An aspartate on a strand of bacterial Ferredoxin III sits amid a run of acidic residues, and the antibody Fv studied here meets it with several loops at once. All structures and binding effects that follow are computed, and none has been checked by experiment.

Target: MAALTFTTRDGSPWTPSYLDTIDPETCIGCGRCVKVCARDVIELKGINEDDEMCDPFDDDEEIVRKISTVANGGDCVGCGACATVCGTSAQSHVTVEAAA

Starting Fv: VH: EVQLQQSGAELVRPGASVKLSCTASGFTFDREYIHWVKQRPEQGLEWIGRIIPDKGTARYAPKFQDKATITADTSSNTAYLQLSSLTSEDTAVYYCTRTHIGFLGRVPYWGQGTTLTVSS VL: DIQMTQTTSSLSASLGDRVTISCRASQDVYKYLNWYQQKPDGTVKLLIYYSSRLRSGVPSRFSGSGSGTDYSLTISNLEQEDIATYFCQQNYKKPLTFGGGTKVEIK

In silico complex, binder last:
Amino acid sequence: MAALTFTTRDGSPWTPSYLDTIDPETCIGCGRCVKVCARDVIELKGINEDDEMCDPFDDDEEIVRKISTVANGGDCVGCGACATVCGTSAQSHVTVEAAA
Amino acid sequence: EVQLQQSGAELVRPGASVKLSCTASGFTFDREYIHWVKQRPEQGLEWIGRIIPDKGTARYAPKFQDKATITADTSSNTAYLQLSSLTSEDTAVYYCTRTHIGFLGRVPYWGQGTTLTVSS
Amino acid sequence: DIQMTQTTSSLSASLGDRVTISCRASQDVYKYLNWYQQKPDGTVKLLIYYSSRLRSGVPSRFSGSGSGTDYSLTISNLEQEDIATYFCQQNYKKPLTFGGGTKVEIK
Repeated sequence: MAALTFTTRDGSPWTPSYLDTIDPETCIGCGRCVKVCARDVIELKGINEDDEMCDPFDDDEEIVRKISTVANGGDCVGCGACATVCGTSAQSHVTVEAAA
Repeated sequence: EVQLQQSGAELVRPGASVKLSCTASGFTFDREYIHWVKQRPEQGLEWIGRIIPDKGTARYAPKFQDKATITADTSSNTAYLQLSSLTSEDTAVYYCTRTHIGFLGRVPYWGQGTTLTVSS
Repeated sequence: DIQMTQTTSSLSASLGDRVTISCRASQDVYKYLNWYQQKPDGTVKLLIYYSSRLRSGVPSRFSGSGSGTDYSLTISNLEQEDIATYFCQQNYKKPLTFGGGTKVEIK
């Protein structure tokens, strides 16, 4: 099955690579990918002292770490901006198969 | 090298209490969770609870809330599991495990296990 | 509590076989799913975290996949040292819970 491919404005082929996962072990929680995504695909989460996920901005939580999560993966258009800004290589991206 | 060294096998009578120990080497207890896990023969693993040794705060699975007490002594890098009112259902291998705070409780480092036998 | 179910309690396979072990959660665990290997001597090692991420030092013949409630561990080329019991474990929500285990034997 061939990957879903489009053409750019000048006719060059472009095969989008969509955000699949963000490794919670290697993510440093910098939030750059959240800020650069125009489609709200990515959400920042806090991890508290009880080792539970929580709102990263909740003043009542003792936040020990932050991670980015894929919240709305179906809204991804495969632009690649999040991969460009990720400094820890936490992200994986995949192509999708073209419809038959 | 990270190691968790557990105390030796125990044989105890029903109704008694027992205290199992787990001593860390190769790291200090700062910013760590120590978990305890129970395994009965031919059965899966059950998470008992965990402690943050620096704070002394412990959390338990509901099933073990009235059975187990987890404590730690940071000066000796040792965590403890105390089990009370022992019955035959407490016969199992008990593991201590360790992970850094903030990694949602996946447990990469395991002790060798301590066998507890409760028998009249 | 989130129940973790491994419906296959044991399986037999030949050396070199592709072996797949399944795990089902009673609710979505959002890929917060880990795989452990317990050798016959009782030694336990973490193999896979976050559904599909291979722990450093684990042979590449091990792989994990899945999402939602359905997850699997695959051994692409079974070796003698892979005789063990394999457990899944969710770390999405406390209490942490494990599957019942799948024992892999050589036939």

Numbering is sequential along each chain. Antibody residues are marked VH or VL, and unmarked ones belong to the target. The aspartate is Asp51, which hydrogen-bonds to the backbone of VH residues 102 to 105 in CDR-H3. Each design is compared with the parent, the best design up to that point.

## Design 1: two tyrosines

What follows from changing VH tyrosine 33 to serine and VL tyrosine 32 to histidine?

The design is predicted to bind about as tightly as the parent, which stays. VH Tyr33 in CDR-H1 packs on Asp51 and hydrogen-bonds to the backbone of Glu49 and Asp51, while serine holds no steady contact. In CDR-L1, VL Tyr32 rests on Pro24 and Met53, but histidine only grazes Met53. New packing by CDR-H3 on Glu49 and Pro24 may compensate.

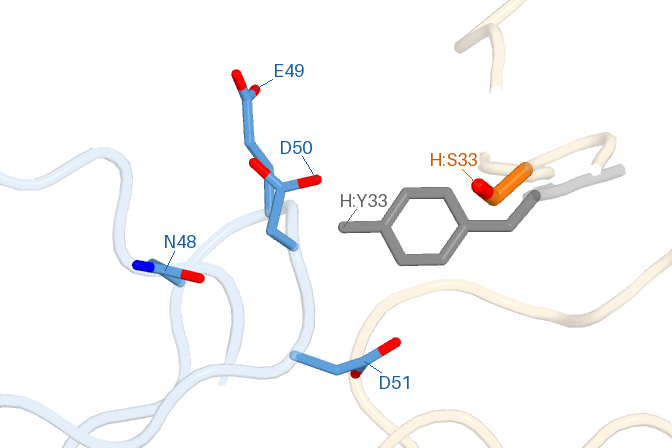
VH tyrosine 33 to serine near Glu49 and Asp51, with the old side chain gray, the new one orange and target residues blue. Dashes in these pictures mark polar contacts in a single prediction; the discussion ignores those that don't recur across predictions.

## Design 2: the VL aromatics

How does the Fv respond to VL tyrosine 32 to aspartate, tyrosine 50 to glutamate and tyrosine 92 to serine?

Predicted binding is far weaker, and the swaps are dropped. These rings, one from each VL loop, together cover Thr21, Pro24 and Met53. The variant cannot be placed reliably, probably because it strips that cover and brings negative charge to an acidic surface.

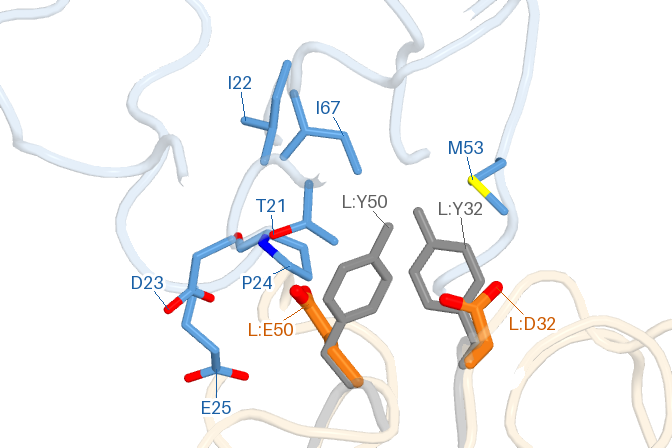
VL tyrosine 50 to glutamate and tyrosine 32 to aspartate near Pro24 and Met53, overlaid on the parent's pose.

## Design 3: neighbors in CDR-L1

What comes of VL lysine 31 to arginine with VL tyrosine 32 to leucine?

Predicted binding is essentially unchanged, so the parent stays. The lysine only brushes Asp20 and Thr21, whereas arginine forms a salt bridge with Asp20. Leucine keeps Met53 but loses Pro24, and VL Tyr92 leaves Met53. The gain and losses may cancel.

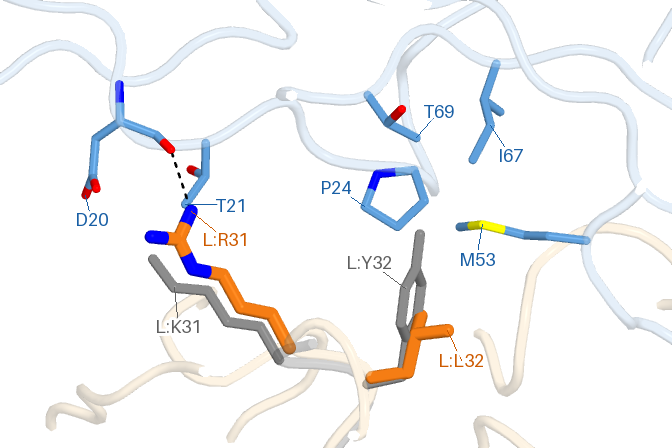
VL tyrosine 32 to leucine and lysine 31 to arginine near Asp20, Pro24 and Met53.

## Design 4: CDR-H3 and CDR-L2

What do VH glycine 105 to tryptophan and VL arginine 53 to aspartate do?

This design is predicted to bind far more weakly and is set aside. In the parent, the glycine's backbone bonds to Asp51, while the arginine pairs with Asp23 and hydrogen-bonds to Thr21 and the Ala90 backbone. No dependable pose emerges. Tryptophan could crowd the loop, and aspartate could repel Asp23.

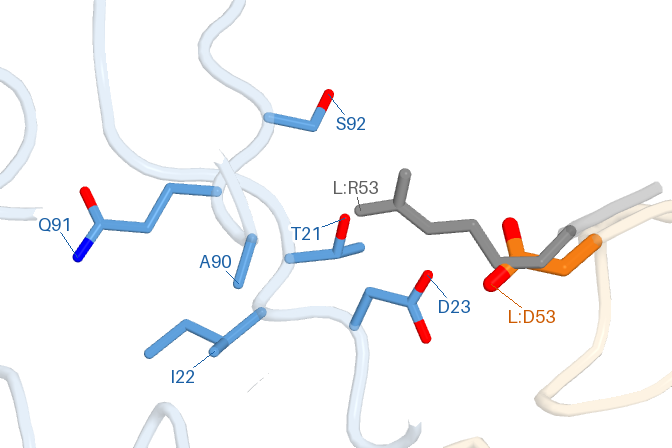
VL arginine 53 to aspartate near Thr21, Asp23 and Ala90.

## Design 5: two basic VL residues

What happens with VL lysine 31 to arginine and VL arginine 53 to methionine?

The Fv is predicted to bind more tightly, and it becomes the parent. VL Arg31, like the lysine, hardly reaches Asp20 or Thr21. Methionine keeps the packing on Asp23 but gives up the salt bridge and hydrogen bonds. These contacts do not explain the gain, though they suggest position 53 needs no positive charge.

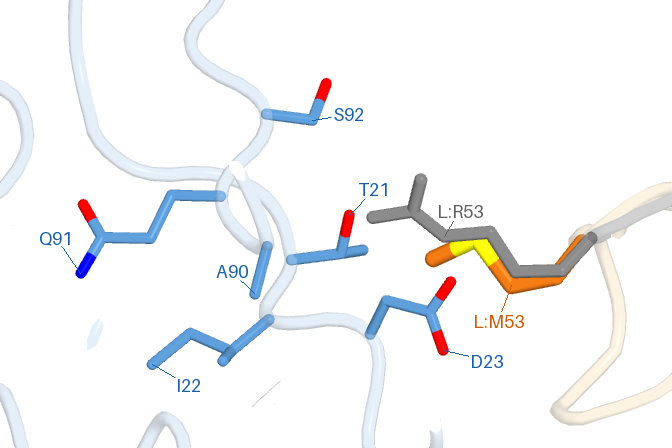
VL arginine 53 to methionine near Thr21, Asp23 and Ala90.

## Design 6: loop and framework

How does VH leucine 104 to tyrosine fare alongside VL tyrosine 49 to lysine?

Much weaker binding is predicted, and neither swap is kept. The leucine nestles against Ile47, Glu52 and Met53, and the framework tyrosine lies on Asp23 and Glu25, hydrogen-bonding to Asp23. The variant's placement is uncertain. Lysine suits the local charge but lacks a flat ring, and tyrosine may fit the leucine's space poorly.

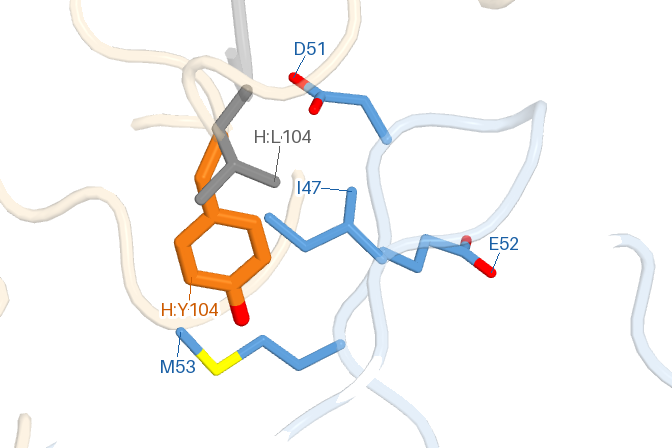
VH leucine 104 to tyrosine near Ile47, Glu52 and Met53.

## Design 7: three packing residues

What results from VH phenylalanine 103 to leucine, VH leucine 104 to arginine and VL tyrosine 32 to arginine?

The design is predicted to bind far more weakly, leaving the parent in place. The phenylalanine normally packs on Glu25 and Arg65, and the other two residues share Met53. With no trustworthy pose the cause is unclear, but charged groups probably suit the nonpolar Ile47 and Met53 badly, even on an acidic target.

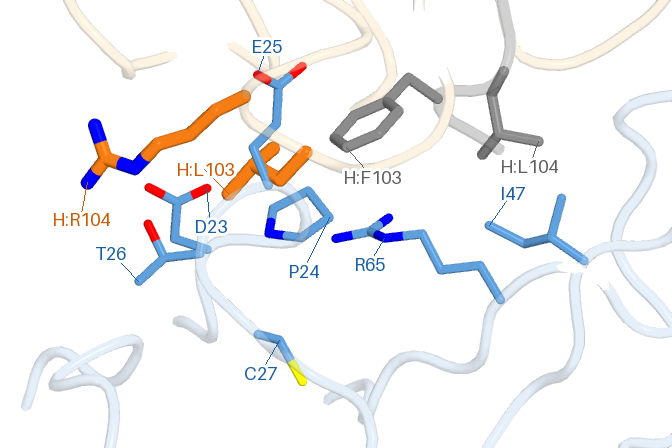
VH phenylalanine 103 to leucine and leucine 104 to arginine near Glu25, Ile47 and Arg65, overlaid on the parent's pose.

## Design 8: two arginines

What is the effect of VH arginine 59 to histidine plus VL arginine 31 to threonine?

Predicted binding falls steeply, so both arginines stay. VH Arg59 in CDR-H2 forms salt bridges with Asp50 and Glu52, while VL Arg31 only skims the target. The variant finds no convincing position. Histidine, shorter and mostly neutral, probably cannot replace those bridges, although the VL swap may contribute.

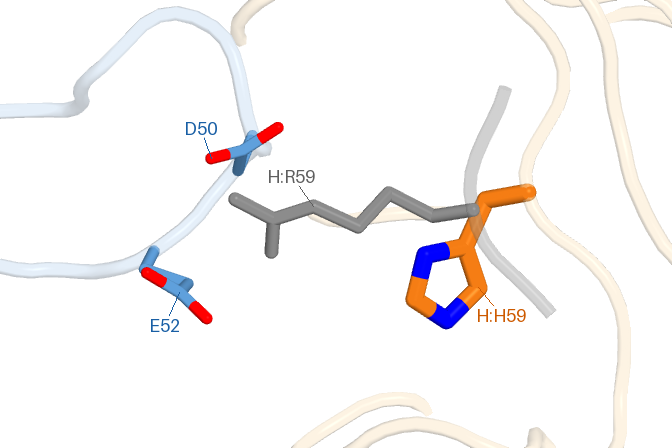
VH arginine 59 to histidine near Asp50 and Glu52.

## Design 9: CDR-H3 and CDR-L3

Where do VH isoleucine 101 to phenylalanine and VL lysine 94 to arginine lead?

The design is predicted to bind much like the parent, which is retained. Phenylalanine packs on Val64 as isoleucine does. Arginine keeps the lysine's hydrogen bond to the Asp51 backbone and adds packing and a salt bridge there, while VL Arg31 pairs with Asp20. The extra contacts bring no evident benefit.

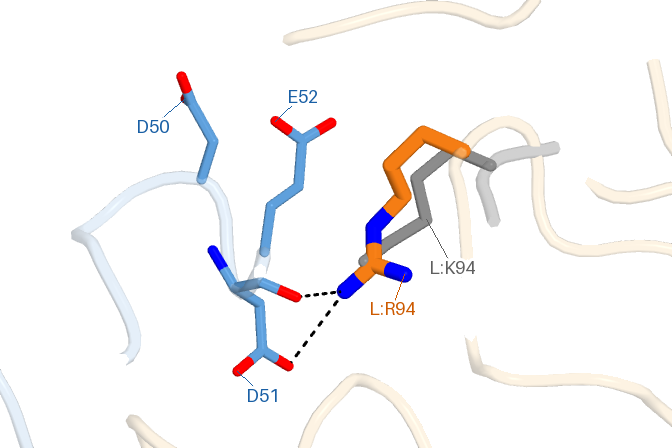
VL lysine 94 to arginine near Asp50, Asp51 and Glu52.

## Design 10: ring for ring

What about VH phenylalanine 103 to tyrosine with VL tyrosine 32 to tryptophan?

Tighter binding is predicted, and this design takes over as parent. VH Tyr103 preserves the packing on Glu25 and Arg65 and the backbone bond to Asp51. The parent's VL Tyr32 packs only on Met53, but tryptophan spans Pro24, Met53 and Ile67. That broader nonpolar cover is a plausible cause, though neither swap is tested alone.

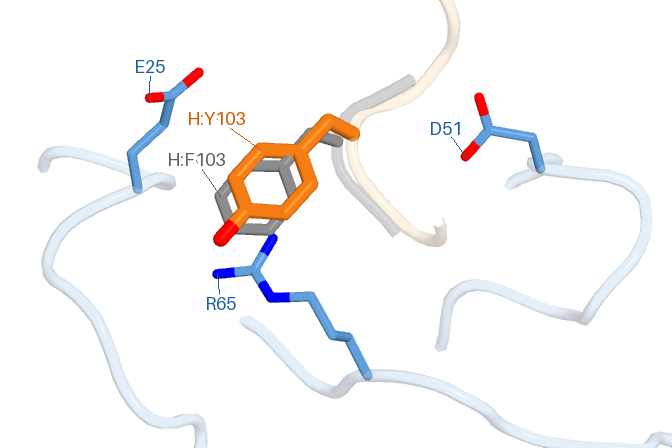
VH phenylalanine 103 to tyrosine near Glu25, Asp51 and Arg65.

## Design 11: within CDR-H3

How do VH leucine 104 to tyrosine and VH arginine 106 to glycine affect binding?

The Fv is predicted to bind more weakly, and the pair is discarded. Tyrosine retains Ile47, Asp51 and Met53 but loses Glu52, and glycine forfeits the salt bridge with Glu25. VH residues 102, 103 and 105 also lose their backbone bonds to Asp51, suggesting that a bulkier side chain or a looser backbone unsettles the loop.

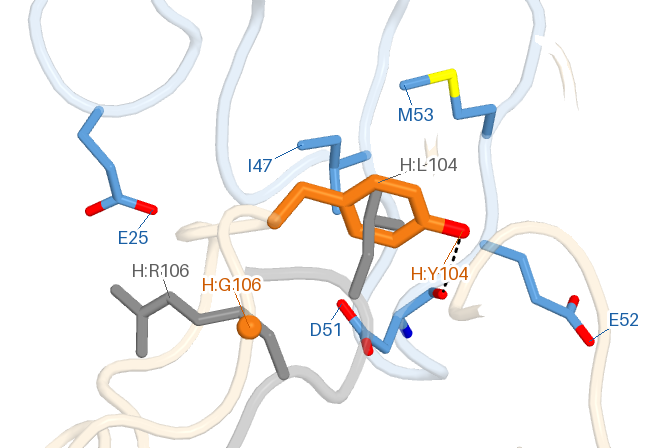
VH leucine 104 to tyrosine and arginine 106 to glycine near Glu25, Ile47, Asp51 and Met53.

## Design 12: two isoleucines

What follows from VH isoleucine 52 to tyrosine and VH isoleucine 101 to valine?

Predicted binding holds about level, and the parent is kept. VH Ile52 in CDR-H2 just grazes Glu49, and tyrosine makes no lasting contact. Valine still packs on Val64, which seems to accept nonpolar partners of several sizes.

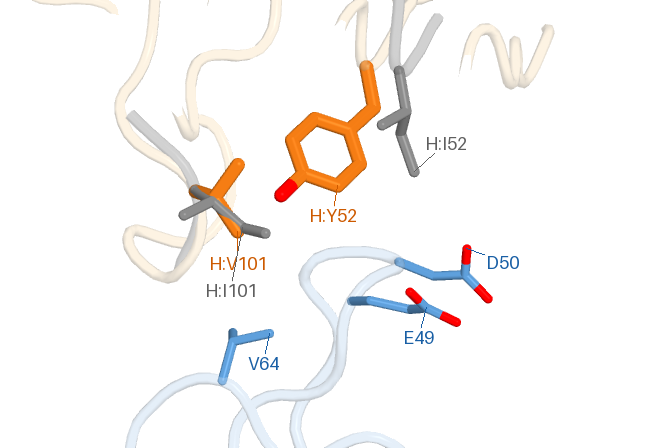
VH isoleucine 101 to valine and isoleucine 52 to tyrosine near Glu49 and Val64.

## Design 13: polar side chains

What comes of VH glycine 102 to asparagine, VH tyrosine 103 to threonine and VL tyrosine 92 to arginine?

The design is predicted to bind far more weakly and goes no further. The parent's glycine bonds through its backbone to Asp51 and Arg65, VH Tyr103 lies against Glu25 and Arg65, and VL Tyr92 touches Met53. The modeled complex is unreliable. Losing both rings, or adding a side chain at the glycine, could be responsible.

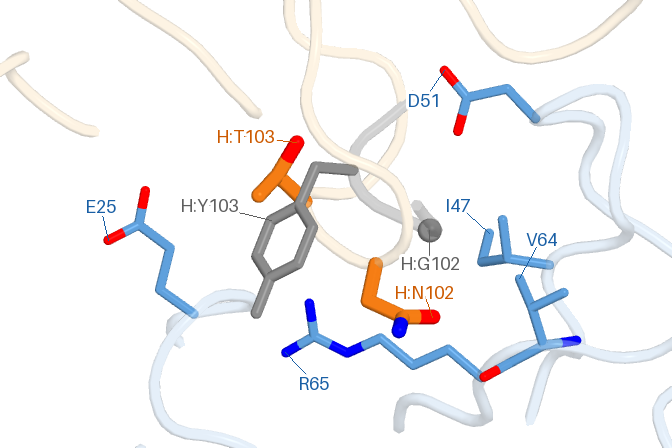
VH glycine 102 to asparagine and tyrosine 103 to threonine near Glu25, Asp51 and Arg65.

## Design 14: three VH positions

What happens with VH tyrosine 33 to histidine, isoleucine 101 to valine and valine 107 to leucine?

This Fv is predicted to bind more tightly and becomes the parent. Histidine keeps the tyrosine's bond to the Glu49 backbone and its packing on Asp51, and adds Asp50. Valine now touches Glu49 and Asp51 as well as Val64. Neither residue at VH position 107 has a steady target contact. Valine brings no gain in design 12, so the smaller residues may fit better together, or leucine may help indirectly.

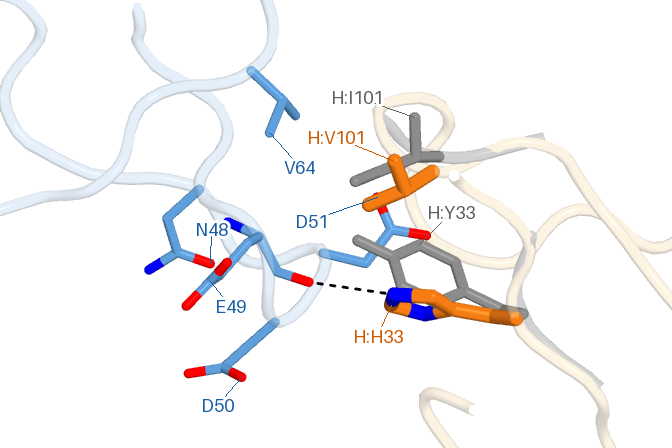
VH tyrosine 33 to histidine and isoleucine 101 to valine near Glu49, Asp50, Asp51 and Val64.

## Design 15: charges and a hydroxyl

How does the Fv fare with VH arginine 59 to tyrosine, VH arginine 106 to histidine and VL tyrosine 92 to phenylalanine?

Predicted binding weakens, so the parent stands. VH position 59 loses its salt bridge with Glu52, and position 106 trades its bridge with Glu25 for a hydrogen bond and packing. Phenylalanine still meets Met53. VL Lys94 picks up Glu52, but it and VH Gly105 lose their bonds to Asp51. Removing two positive charges is a likely cause.

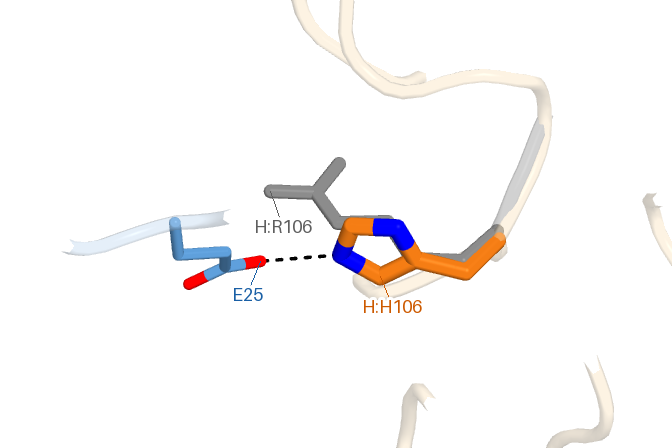
VH arginine 106 to histidine near Glu25.

## What the target wants

Design 14 is the best overall and is predicted to bind far more tightly than the starting Fv. It carries forward VH His33, Val101, Tyr103 and Leu107, and VL Arg31, Trp32 and Met53.

Final Fv: VH: EVQLQQSGAELVRPGASVKLSCTASGFTFDREHIHWVKQRPEQGLEWIGRIIPDKGTARYAPKFQDKATITADTSSNTAYLQLSSLTSEDTAVYYCTRTHVGYLGRLPYWGQGTTLTVSS VL: DIQMTQTTSSLSASLGDRVTISCRASQDVYRWLNWYQQKPDGTVKLLIYYSSMLRSGVPSRFSGSGSGTDYSLTISNLEQEDIATYFCQQNYKKPLTFGGGTKVEIK

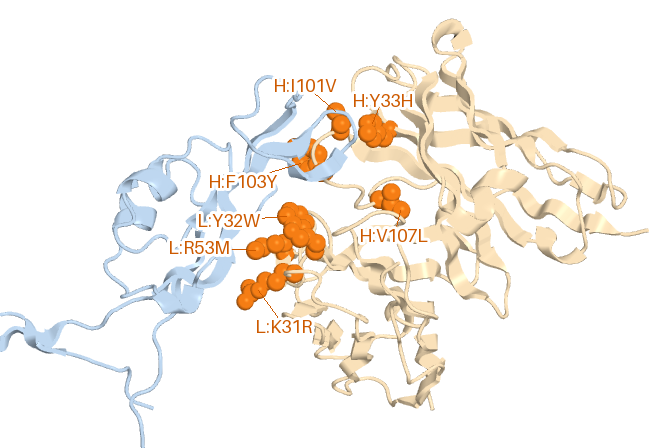
The final complex, with the target pale blue, the Fv pale orange and side chains that differ from the start as orange spheres.

The predictions favor a CDR-H3 whose backbone holds Asp51, with glycines at VH 102 and 105, an aromatic ring at 103 against Glu25 and Arg65, and leucine at 104 against Ile47 and Met53. Histidine at VH 33 and valine at VH 101 fit alongside Asp51.

They also favor basic residues facing the acids: VH Lys55 for Glu49, VH Arg50 for Asp50, VH Arg59 for Glu52 and VH Arg106 for Glu25. On VL, tryptophan at 32 and tyrosines at 49, 50 and 92 cover the surface around Pro24 and Met53, and neutral methionine suffices beside Asp23.

Although the swaps are only tested in combination, the predictions argue against adding acidic residues, replacing packing residues with charged ones, removing VH Arg59 or Arg106, and enlarging VH positions 102, 104 or 105.